Biochemist: The target is a DnaD domain-containing protein from Bacillaceae.

Target sequence: MKFEELNPELVTLCQTADHFHMAETVIGGPLRGLDILSLKGIERKKNLPTDVTNLLIIYFFTEVKGTVYHRNALAKLYNHWVSNEVFTFSKAQEMVELDMQSQLGEIDHL

Starting binder: SNRERVEELADDYIDLAREEETPEELRRQFDYLVQEFLVFVEFYHLTASEEEARRLVAEALAALQ

Structure prediction before any mutation:
């Protein structure tokens, strides 16, 4: 997605929002049960800064909107950003402009 | 304990997966469910062998009757 086209209010919320609230805001409705499981794990791990994590949430739920996606996709994306040391909001901005399926290594890309 | 938490995670995982698919569909995906579950085990800072994960997923699926 293009970071510069994001709603500035969502970008500002990255600094302070609860991760569940951020996800519900992006979706515009209730979370799927398995995304709740992923978000609980993210809260326990705390491997990424709050603002980075919230931008990841915007990215994921924007990119999967209206699609069928794997139950563990959010958890996999989070681990990928941790492995790539996405520890600043500036780096997270670069990550959201990449292809998300390439980051997930999805088999169904075939 | 790790063992008790992995067992609880398996039950939670399968209960949540059931909200999206029938038990019959889930049973057909058994090998896939085991691999997905192992991702969550690692994500929660827990440990389980593949053999143990297969047993726990099988038990959780059986309880869905």
């Amino acid at each position: 997605m293009k970071f510069e086209e994001l709603n500035p209010e969502l970008v500002t919320l990255c600094q302070t929002a609860d991760h569940f609230h951020m996800a519900e805001t992006v979706i515009g409705g209730p979370l799927r049960g398995l995304d709740i499981l992923s978000l609980k794990g993210i809260e326990r791990k705390k491997n990424l800064p709050t603002d980075v994590t919230n931008l990841l949430i915007i990215y994921f739920f924007t990119e999967v909107k209206g699609t069928v996606y794997h139950r563990n996709a959010l958890a996999k994306l989070y681990n990928h950003w941790v492995s790539n040391e996405v520890f600043t909001f500036s780096k997270a901005q670069e990550m959201v402009e990449l292809d998300m399926q390439s980051q997930l290594g999805e088999i169904d890309h075939l | 304990s790790n063992r008790e938490r992995v067992e609880e995670l398996a039950d939670d995982y399968i209960d949540l997966a059931r909200e999206e698919e029938t038990p019959e569909e889930l049973r057909r995906q058994f090998d896939y469910l085991v691999q997905e579950f192992l991702v969550f085990v690692e994500f929660y800072h827990l440990t389980a062998s593949e053999e143990e994960a297969r047993r726990l997923v099988a038990e959780a699926l059986a309880a869905l009757q």

Every structure here, and every verdict on whether an edit helps, harms or preserves binding, is computed rather than measured.

Would a variant with L16Y, A17W and Y44T outcompete the starting binder for the target?

Structural biologist: No, it is predicted to lose. Binder L16 originally rests against target G33, L34 and L37, A17 grazes target L34 and R71, and Y44 lies along target L37, K40, G41 and R44. The variant has no reliable placement, so crowding by the larger rings and loss of the tyrosine are both only possible causes.

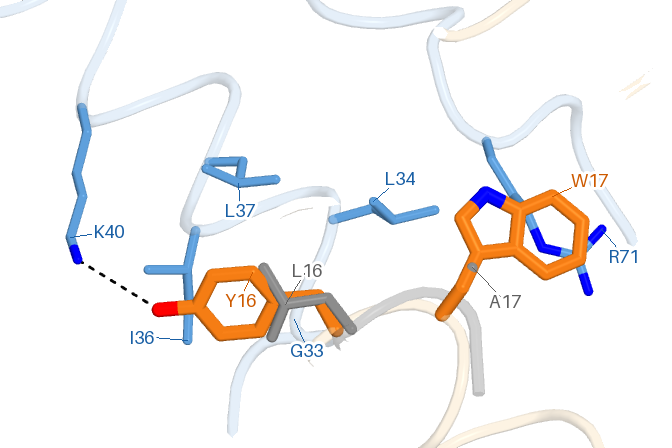
L16Y and A17W near target G33, L34, L37 and R71, with old side chains gray, new ones orange and target residues blue. In every panel, a dashed line is a polar contact in that particular model; the discussion ignores those that don't recur across predictions.

Biochemist: Any binding penalty or bonus from L16F alone?

Structural biologist: A predicted penalty, with no dependable bound arrangement. Phenylalanine is hydrophobic like leucine, so I suspect shape: a rigid ring on the binder's first helix may fit poorly against target G33, L34 and L37.

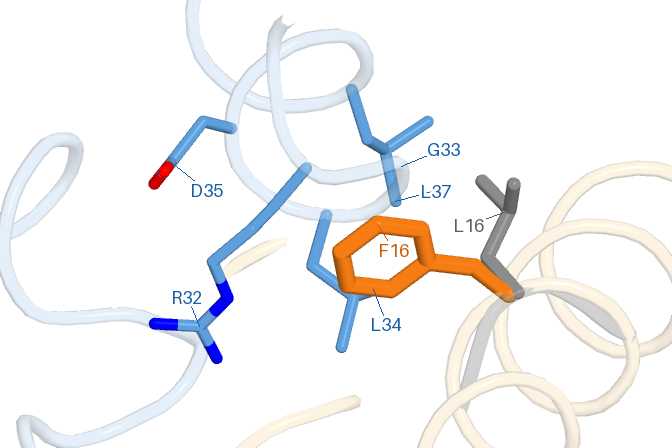
L16F overlaid on the earlier design's pose, beside target G33, L34 and L37.

Biochemist: Evaluate L26P, L33M and E36D together: better binder, worse binder, or equivalent?

Structural biologist: Worse, by prediction. Binder E36 originally forms a salt bridge with target R71, which L26 and L33 only skim. Aspartate has less reach, and proline could distort the binder's second helix, but the variant's position is uncertain and no single edit can be blamed.

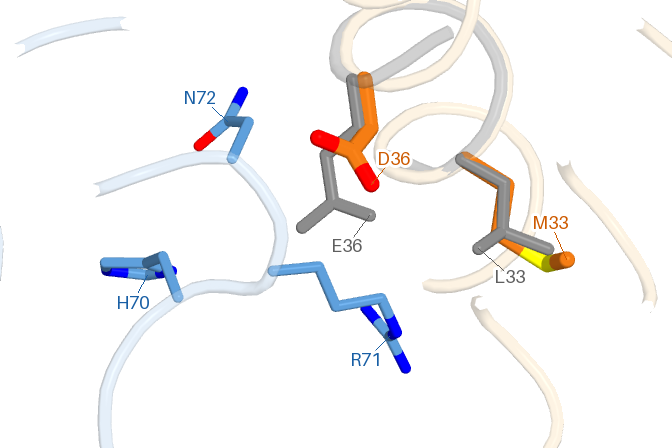
E36D and L33M overlaid on the earlier pose, near target H70, R71 and N72.

Biochemist: What would you expect Y44F to do to binding strength, if anything?

Structural biologist: I expect next to nothing. Removing the hydroxyl costs the hydrogen bonds to the target backbone at L37 and G41, and binder Y32 loses its bond to target H70. The ring still covers target L37, G41 and R44, which suggests it matters more than the hydroxyl. The starting binder remains the incumbent, the best design so far.

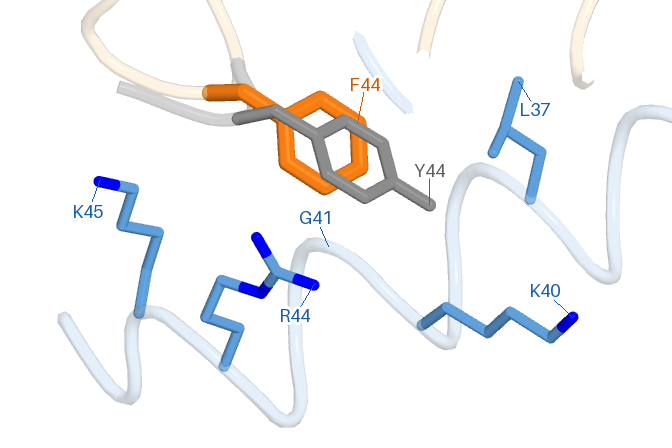
Y44F beside target L37, K40, G41 and R44.

Biochemist: Would the F40G, F43Q and Y44Q variant outcompete the incumbent?

Structural biologist: No, it would be expected to lose. These three binder rings normally cover the target helix running through L37, S38, G41 and K45. Without them no convincing complex emerges, plausibly because glycine and polar glutamines cannot bury that surface as well.

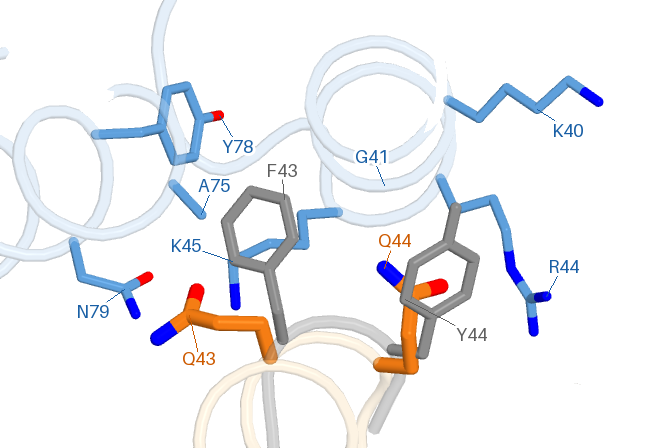
F43Q and Y44Q overlaid on the earlier pose, with target G41, R44, K45 and Y78.

Biochemist: Any penalty or bonus from V39E?

Structural biologist: A large predicted bonus. Valine hardly reaches target N72 and K76, whereas glutamate hydrogen-bonds to N72 and forms a salt bridge with K76. Its length and negative charge seem well matched to this polar, basic patch. Elsewhere, binder L16 gains contact with target I36, and binder E20 bonds to the backbone of target L34. This variant becomes the incumbent.

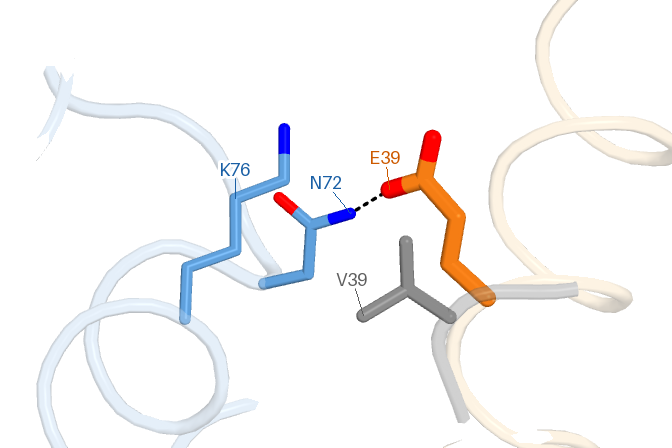
V39E with target N72 and K76.

Biochemist: Evaluate L16A: better, worse, or equivalent?

Structural biologist: A worse binder, as computed. Alanine still touches target G33 and L34 but falls short of I36 and L37, so less hydrophobic surface is probably buried. Binder E19 gains a hydrogen bond to the backbone of target G33, while binder E20 and F43 lose theirs to target L34 and K45, respectively.

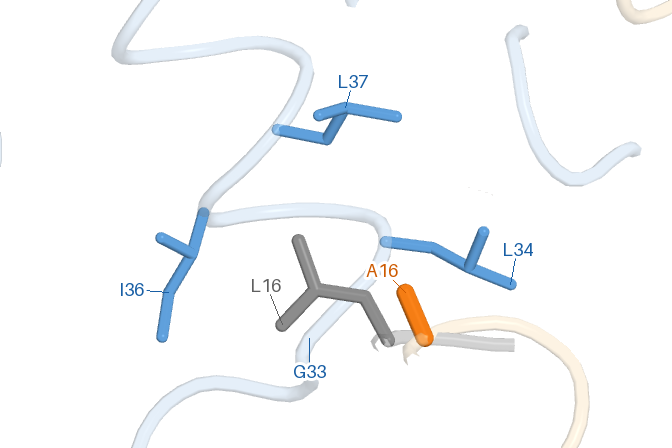
L16A beside target G33, L34, I36 and L37.

Biochemist: What do you expect from Q29E, Y32W and H45Y?

Structural biologist: Much weaker predicted binding. In the incumbent, binder Q29, Y32 and H45 hydrogen-bond to target R71, H70 and K45, respectively. This trial alters all of those partnerships and yields no trustworthy placement. Glutamate near an arginine sounds attractive, but its effect cannot be separated from those of the bulkier rings.

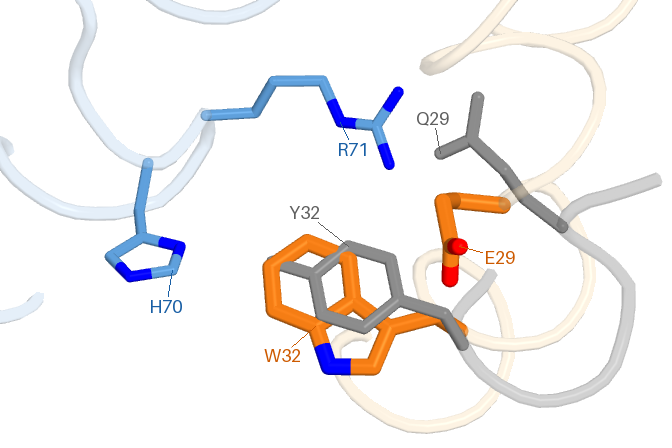
Y32W and Q29E overlaid on the earlier pose, near target H70 and R71.

Biochemist: Would the E39R variant outcompete the incumbent?

Structural biologist: No, it is predicted to lose by a wide margin. The glutamate that engages target N72 and K76 gives way to a positive side chain. The new geometry is unresolved, but trading a salt bridge for repulsion from that lysine is a reasonable explanation.

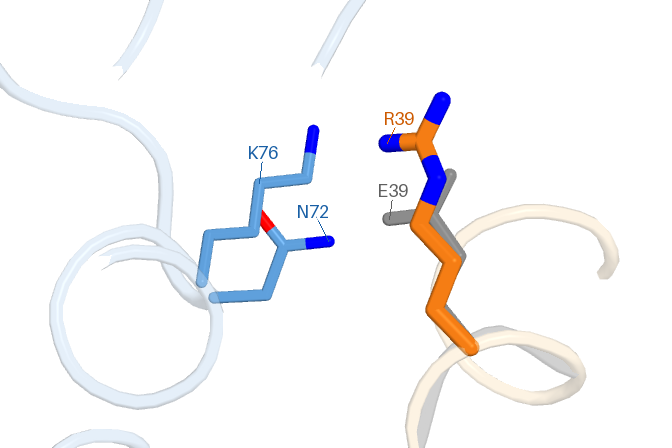
E39R overlaid on the earlier pose, with target N72 and K76.

Biochemist: Any penalty or bonus from F43Q alone?

Structural biologist: A heavy predicted penalty. Binder F43 nestles between two target helices, with S38, G41, I42 and K45 on one side and A75, Y78 and N79 on the other. With glutamine, the binder cannot be placed reliably. I infer that this pocket needs a broad nonpolar face, which a flexible amide cannot supply.

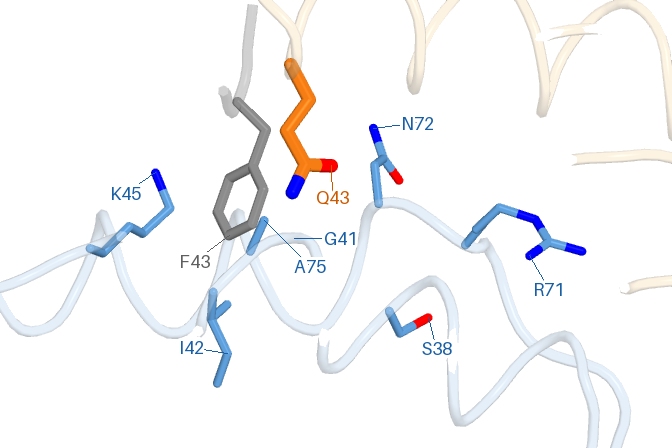
F43Q among target S38, G41, I42, K45 and A75.

Biochemist: Evaluate L16M, E20Y and E39S: better, worse, or equivalent?

Structural biologist: Far worse in the prediction, with no settled binding mode. Binder E20 and E39 give up the charges that pair with target R32 and K76, while methionine reshapes the contact around target L34. Losing the acids is a plausible cause, though the trial isolates none of the edits.

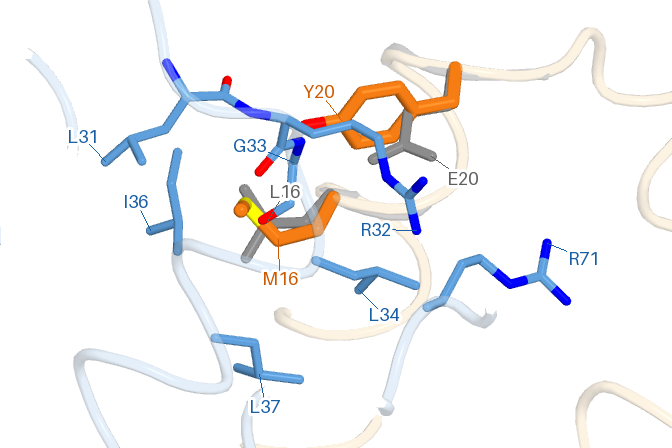
E20Y and L16M overlaid on the earlier pose, near target R32, G33, L34 and L37.

Biochemist: What would E20N, E21T and F40W do to binding, if anything?

Structural biologist: They are expected to weaken it. Binder E20 and E21 form salt bridges with target R32 and R71, and their neutral replacements find no lasting partner. Tryptophan keeps the phenylalanine's contacts with target L37 and N72 and adds S38 and A75, but binder E39 loses its bridge to target K76. The extra packing may not repay the lost charge pairs.

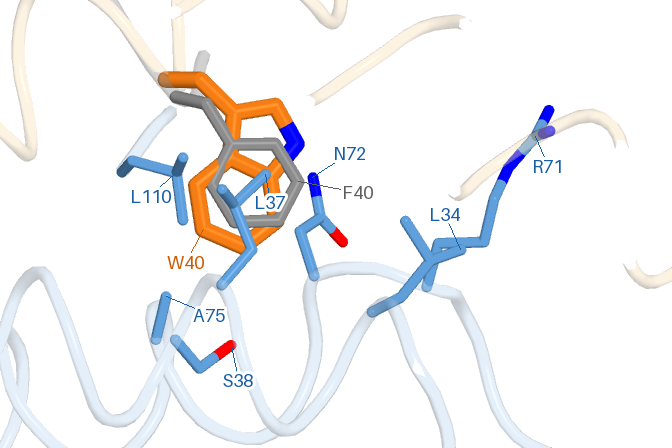
F40W among target L37, S38, N72 and A75.

Biochemist: Would a variant with R5E, D12E and L16A outcompete the incumbent?

Structural biologist: Yes, the prediction says it would. Binder R5 sits near the like charge of target R44, whereas E5 forms a salt bridge with it. Binder E12, longer than aspartate, leans on target L37 and pairs with K40. Alanine again gives up target I36 and L37, and the bridge from binder E39 to target K76 drops out. Since L16A alone is unfavorable, the gain presumably comes from one or both new glutamates. All three edits carry forward.

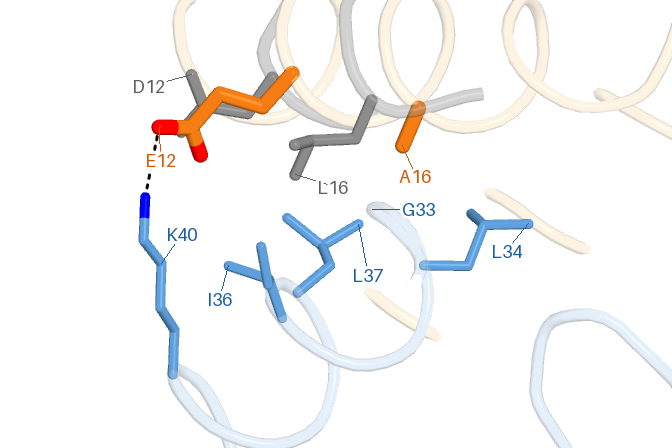
L16A and D12E beside target G33, L34, I36, L37 and K40.

Biochemist: Any penalty or bonus from Y44A?

Structural biologist: A large computed penalty. Tyrosine spans target L37, K40, G41 and R44, while alanine merely brushes R44. Binder Q29 also loses its hydrogen bond to target R71. Given that phenylalanine is tolerated, the missing ring is the likely cause: a glycine such as target G41 leaves a flat patch of helix that a ring can cover.

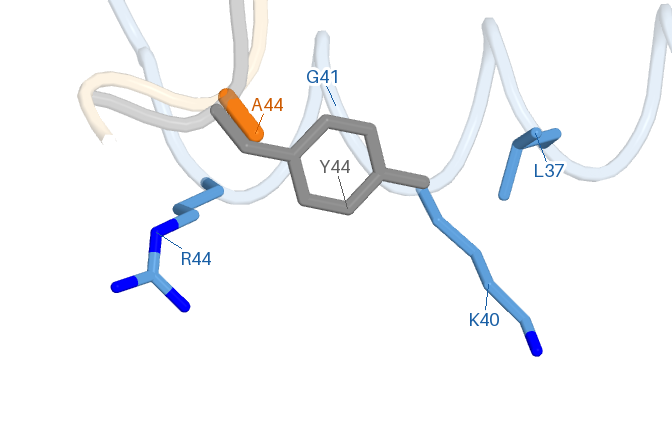
Y44A facing target L37, K40, G41 and R44.

Biochemist: Evaluate E36M: better, worse, or equivalent?

Structural biologist: About equivalent, as modelled. The salt bridge to target R71 disappears, but methionine touches target H70 and its backbone bonds to N72. Binder Y13, Y32 and E39 gain polar contacts with target N72, H70 and K76, respectively, while binder L9 and Y44 stop packing against target L37. The changes apparently cancel, and the edit is not kept.

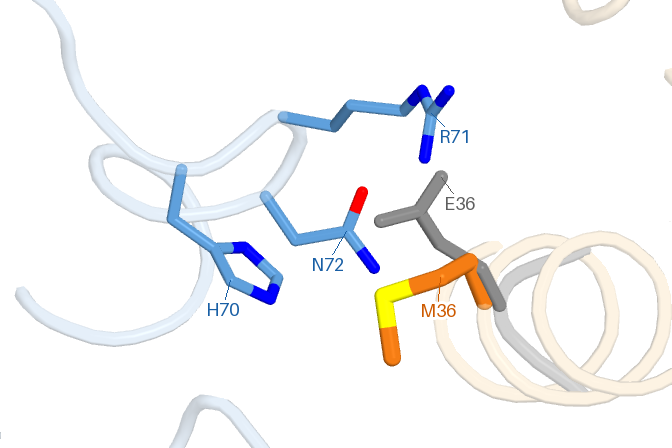
E36M near target H70, R71 and N72.

Biochemist: And what do you expect E36N to do?

Structural biologist: Strengthen binding, by prediction. Asparagine replaces the salt bridge with a hydrogen bond to target R71, and its backbone bonds to target N72. Binder Y13 and Y32 gain bonds to target N72 and H70, and binder L33 settles against R71. A compact polar residue may let this target loop fit more snugly, outweighing the loss of salt bridges to target K40 and R32 and of binder L9's contact with target L37. This is the new incumbent.

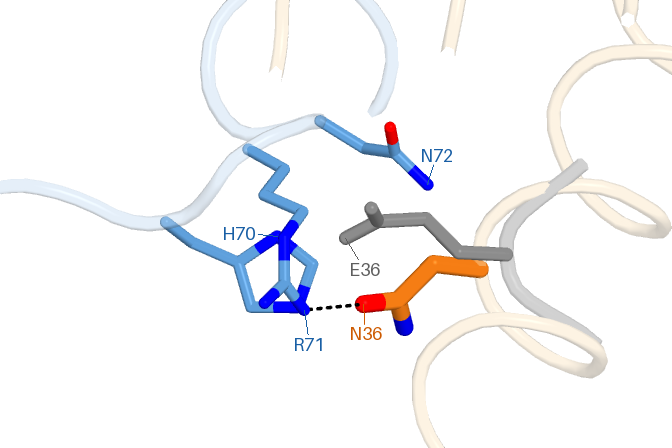
E36N near target H70, R71 and N72.

Biochemist: Would the A16W, E19S and N36L variant outcompete it?

Structural biologist: No, it is predicted to fall far behind. Tryptophan trades target L34 for I36, serine loses the hydrogen bond to the backbone of target G33, and leucine touches target R71 and N72 without bonding to them. Binder Y13, Q29 and L33 also lose their contacts with that loop. Binder E12 and E20 gain salt bridges, which apparently cannot compensate, though each edit's share is unknown.

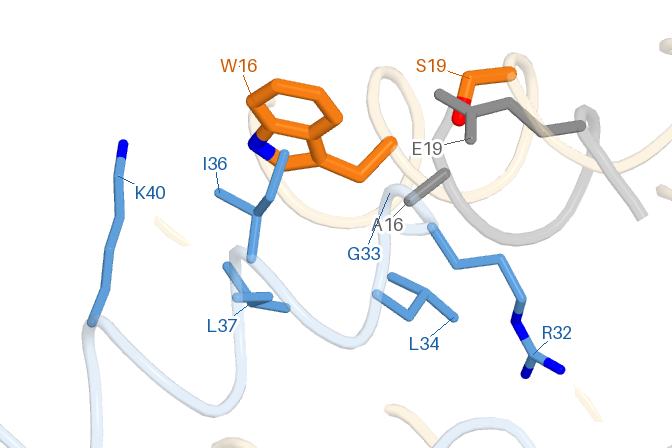
A16W and E19S beside target G33, L34, I36 and L37.

Biochemist: Any penalty or bonus from Y44F in this incumbent?

Structural biologist: Neither is predicted. Phenylalanine still lies against target K40, G41 and R44 and keeps its backbone hydrogen bond to R44, losing only the bond to the backbone of target L37. The hydroxyl again looks dispensable, but the incumbent keeps its tyrosine.

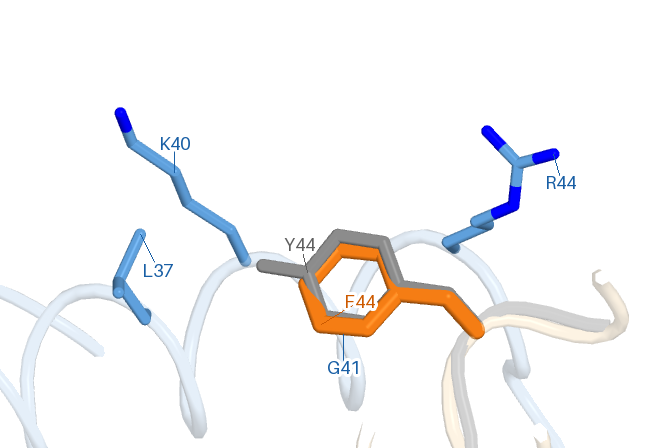
Y44F alongside target L37, K40, G41 and R44.

Biochemist: Evaluate E5R, D15E and H45G: better, worse, or equivalent?

Structural biologist: Roughly equivalent in predicted binding, so the incumbent stays. Binder position 5 swaps its salt bridge with target R44 for a like-charge encounter, position 15 has no stable partner either way, and glycine loses the histidine's bond to target K45. The contacts don't explain the tie, which cautions against crediting R5E alone for the earlier gain.

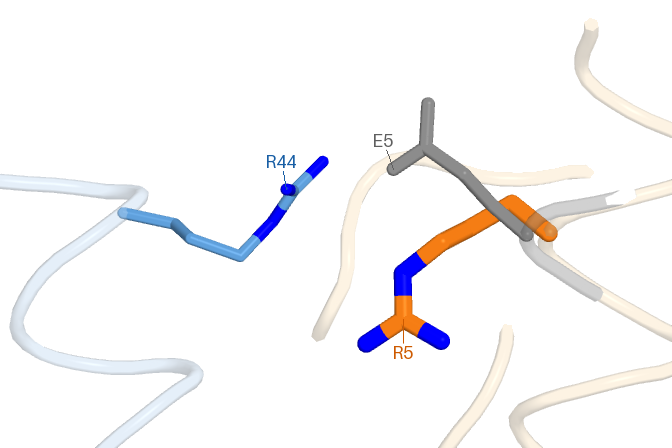
E5R beside target R44.

Biochemist: Which design comes out best overall?

Structural biologist: The one carrying R5E, D12E, L16A, E36N and V39E. It has a confidently modelled interface and is predicted to bind far better than the start.

Its sequence: SNREEVEELADEYIDAAREEETPEELRRQFDYLVQNFLEFVEFYHLTASEEEARRLVAEALAALQ

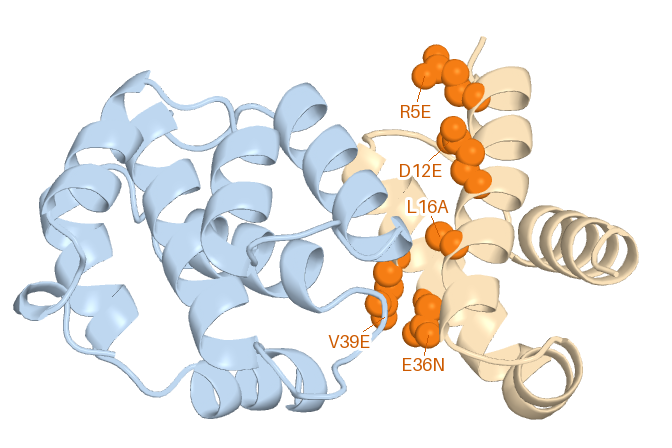
The whole final complex, with the target pale blue, the binder pale orange and side chains that differ from the start as orange spheres.

Biochemist: So what does this target want from a binder?

Structural biologist: The predictions favor an aromatic cluster on the binder's second helix: F43 between the target helices, tyrosine or phenylalanine at 44 over target G41, and F40 alongside, although F40 is never edited alone. They also favor glutamate at binder position 39, facing target N72 and K76, and asparagine at 36, against the target loop from H70 to N72. Acids at binder positions 5, 12, 20 and 21 seem to suit the basic surroundings, but that evidence comes only from combined edits.

They disfavor glutamine at binder position 43, alanine at 44 and arginine at 39. At binder position 16, leucine fares better than either phenylalanine or alanine in single edits, so the alanine in the best design may simply be a passenger.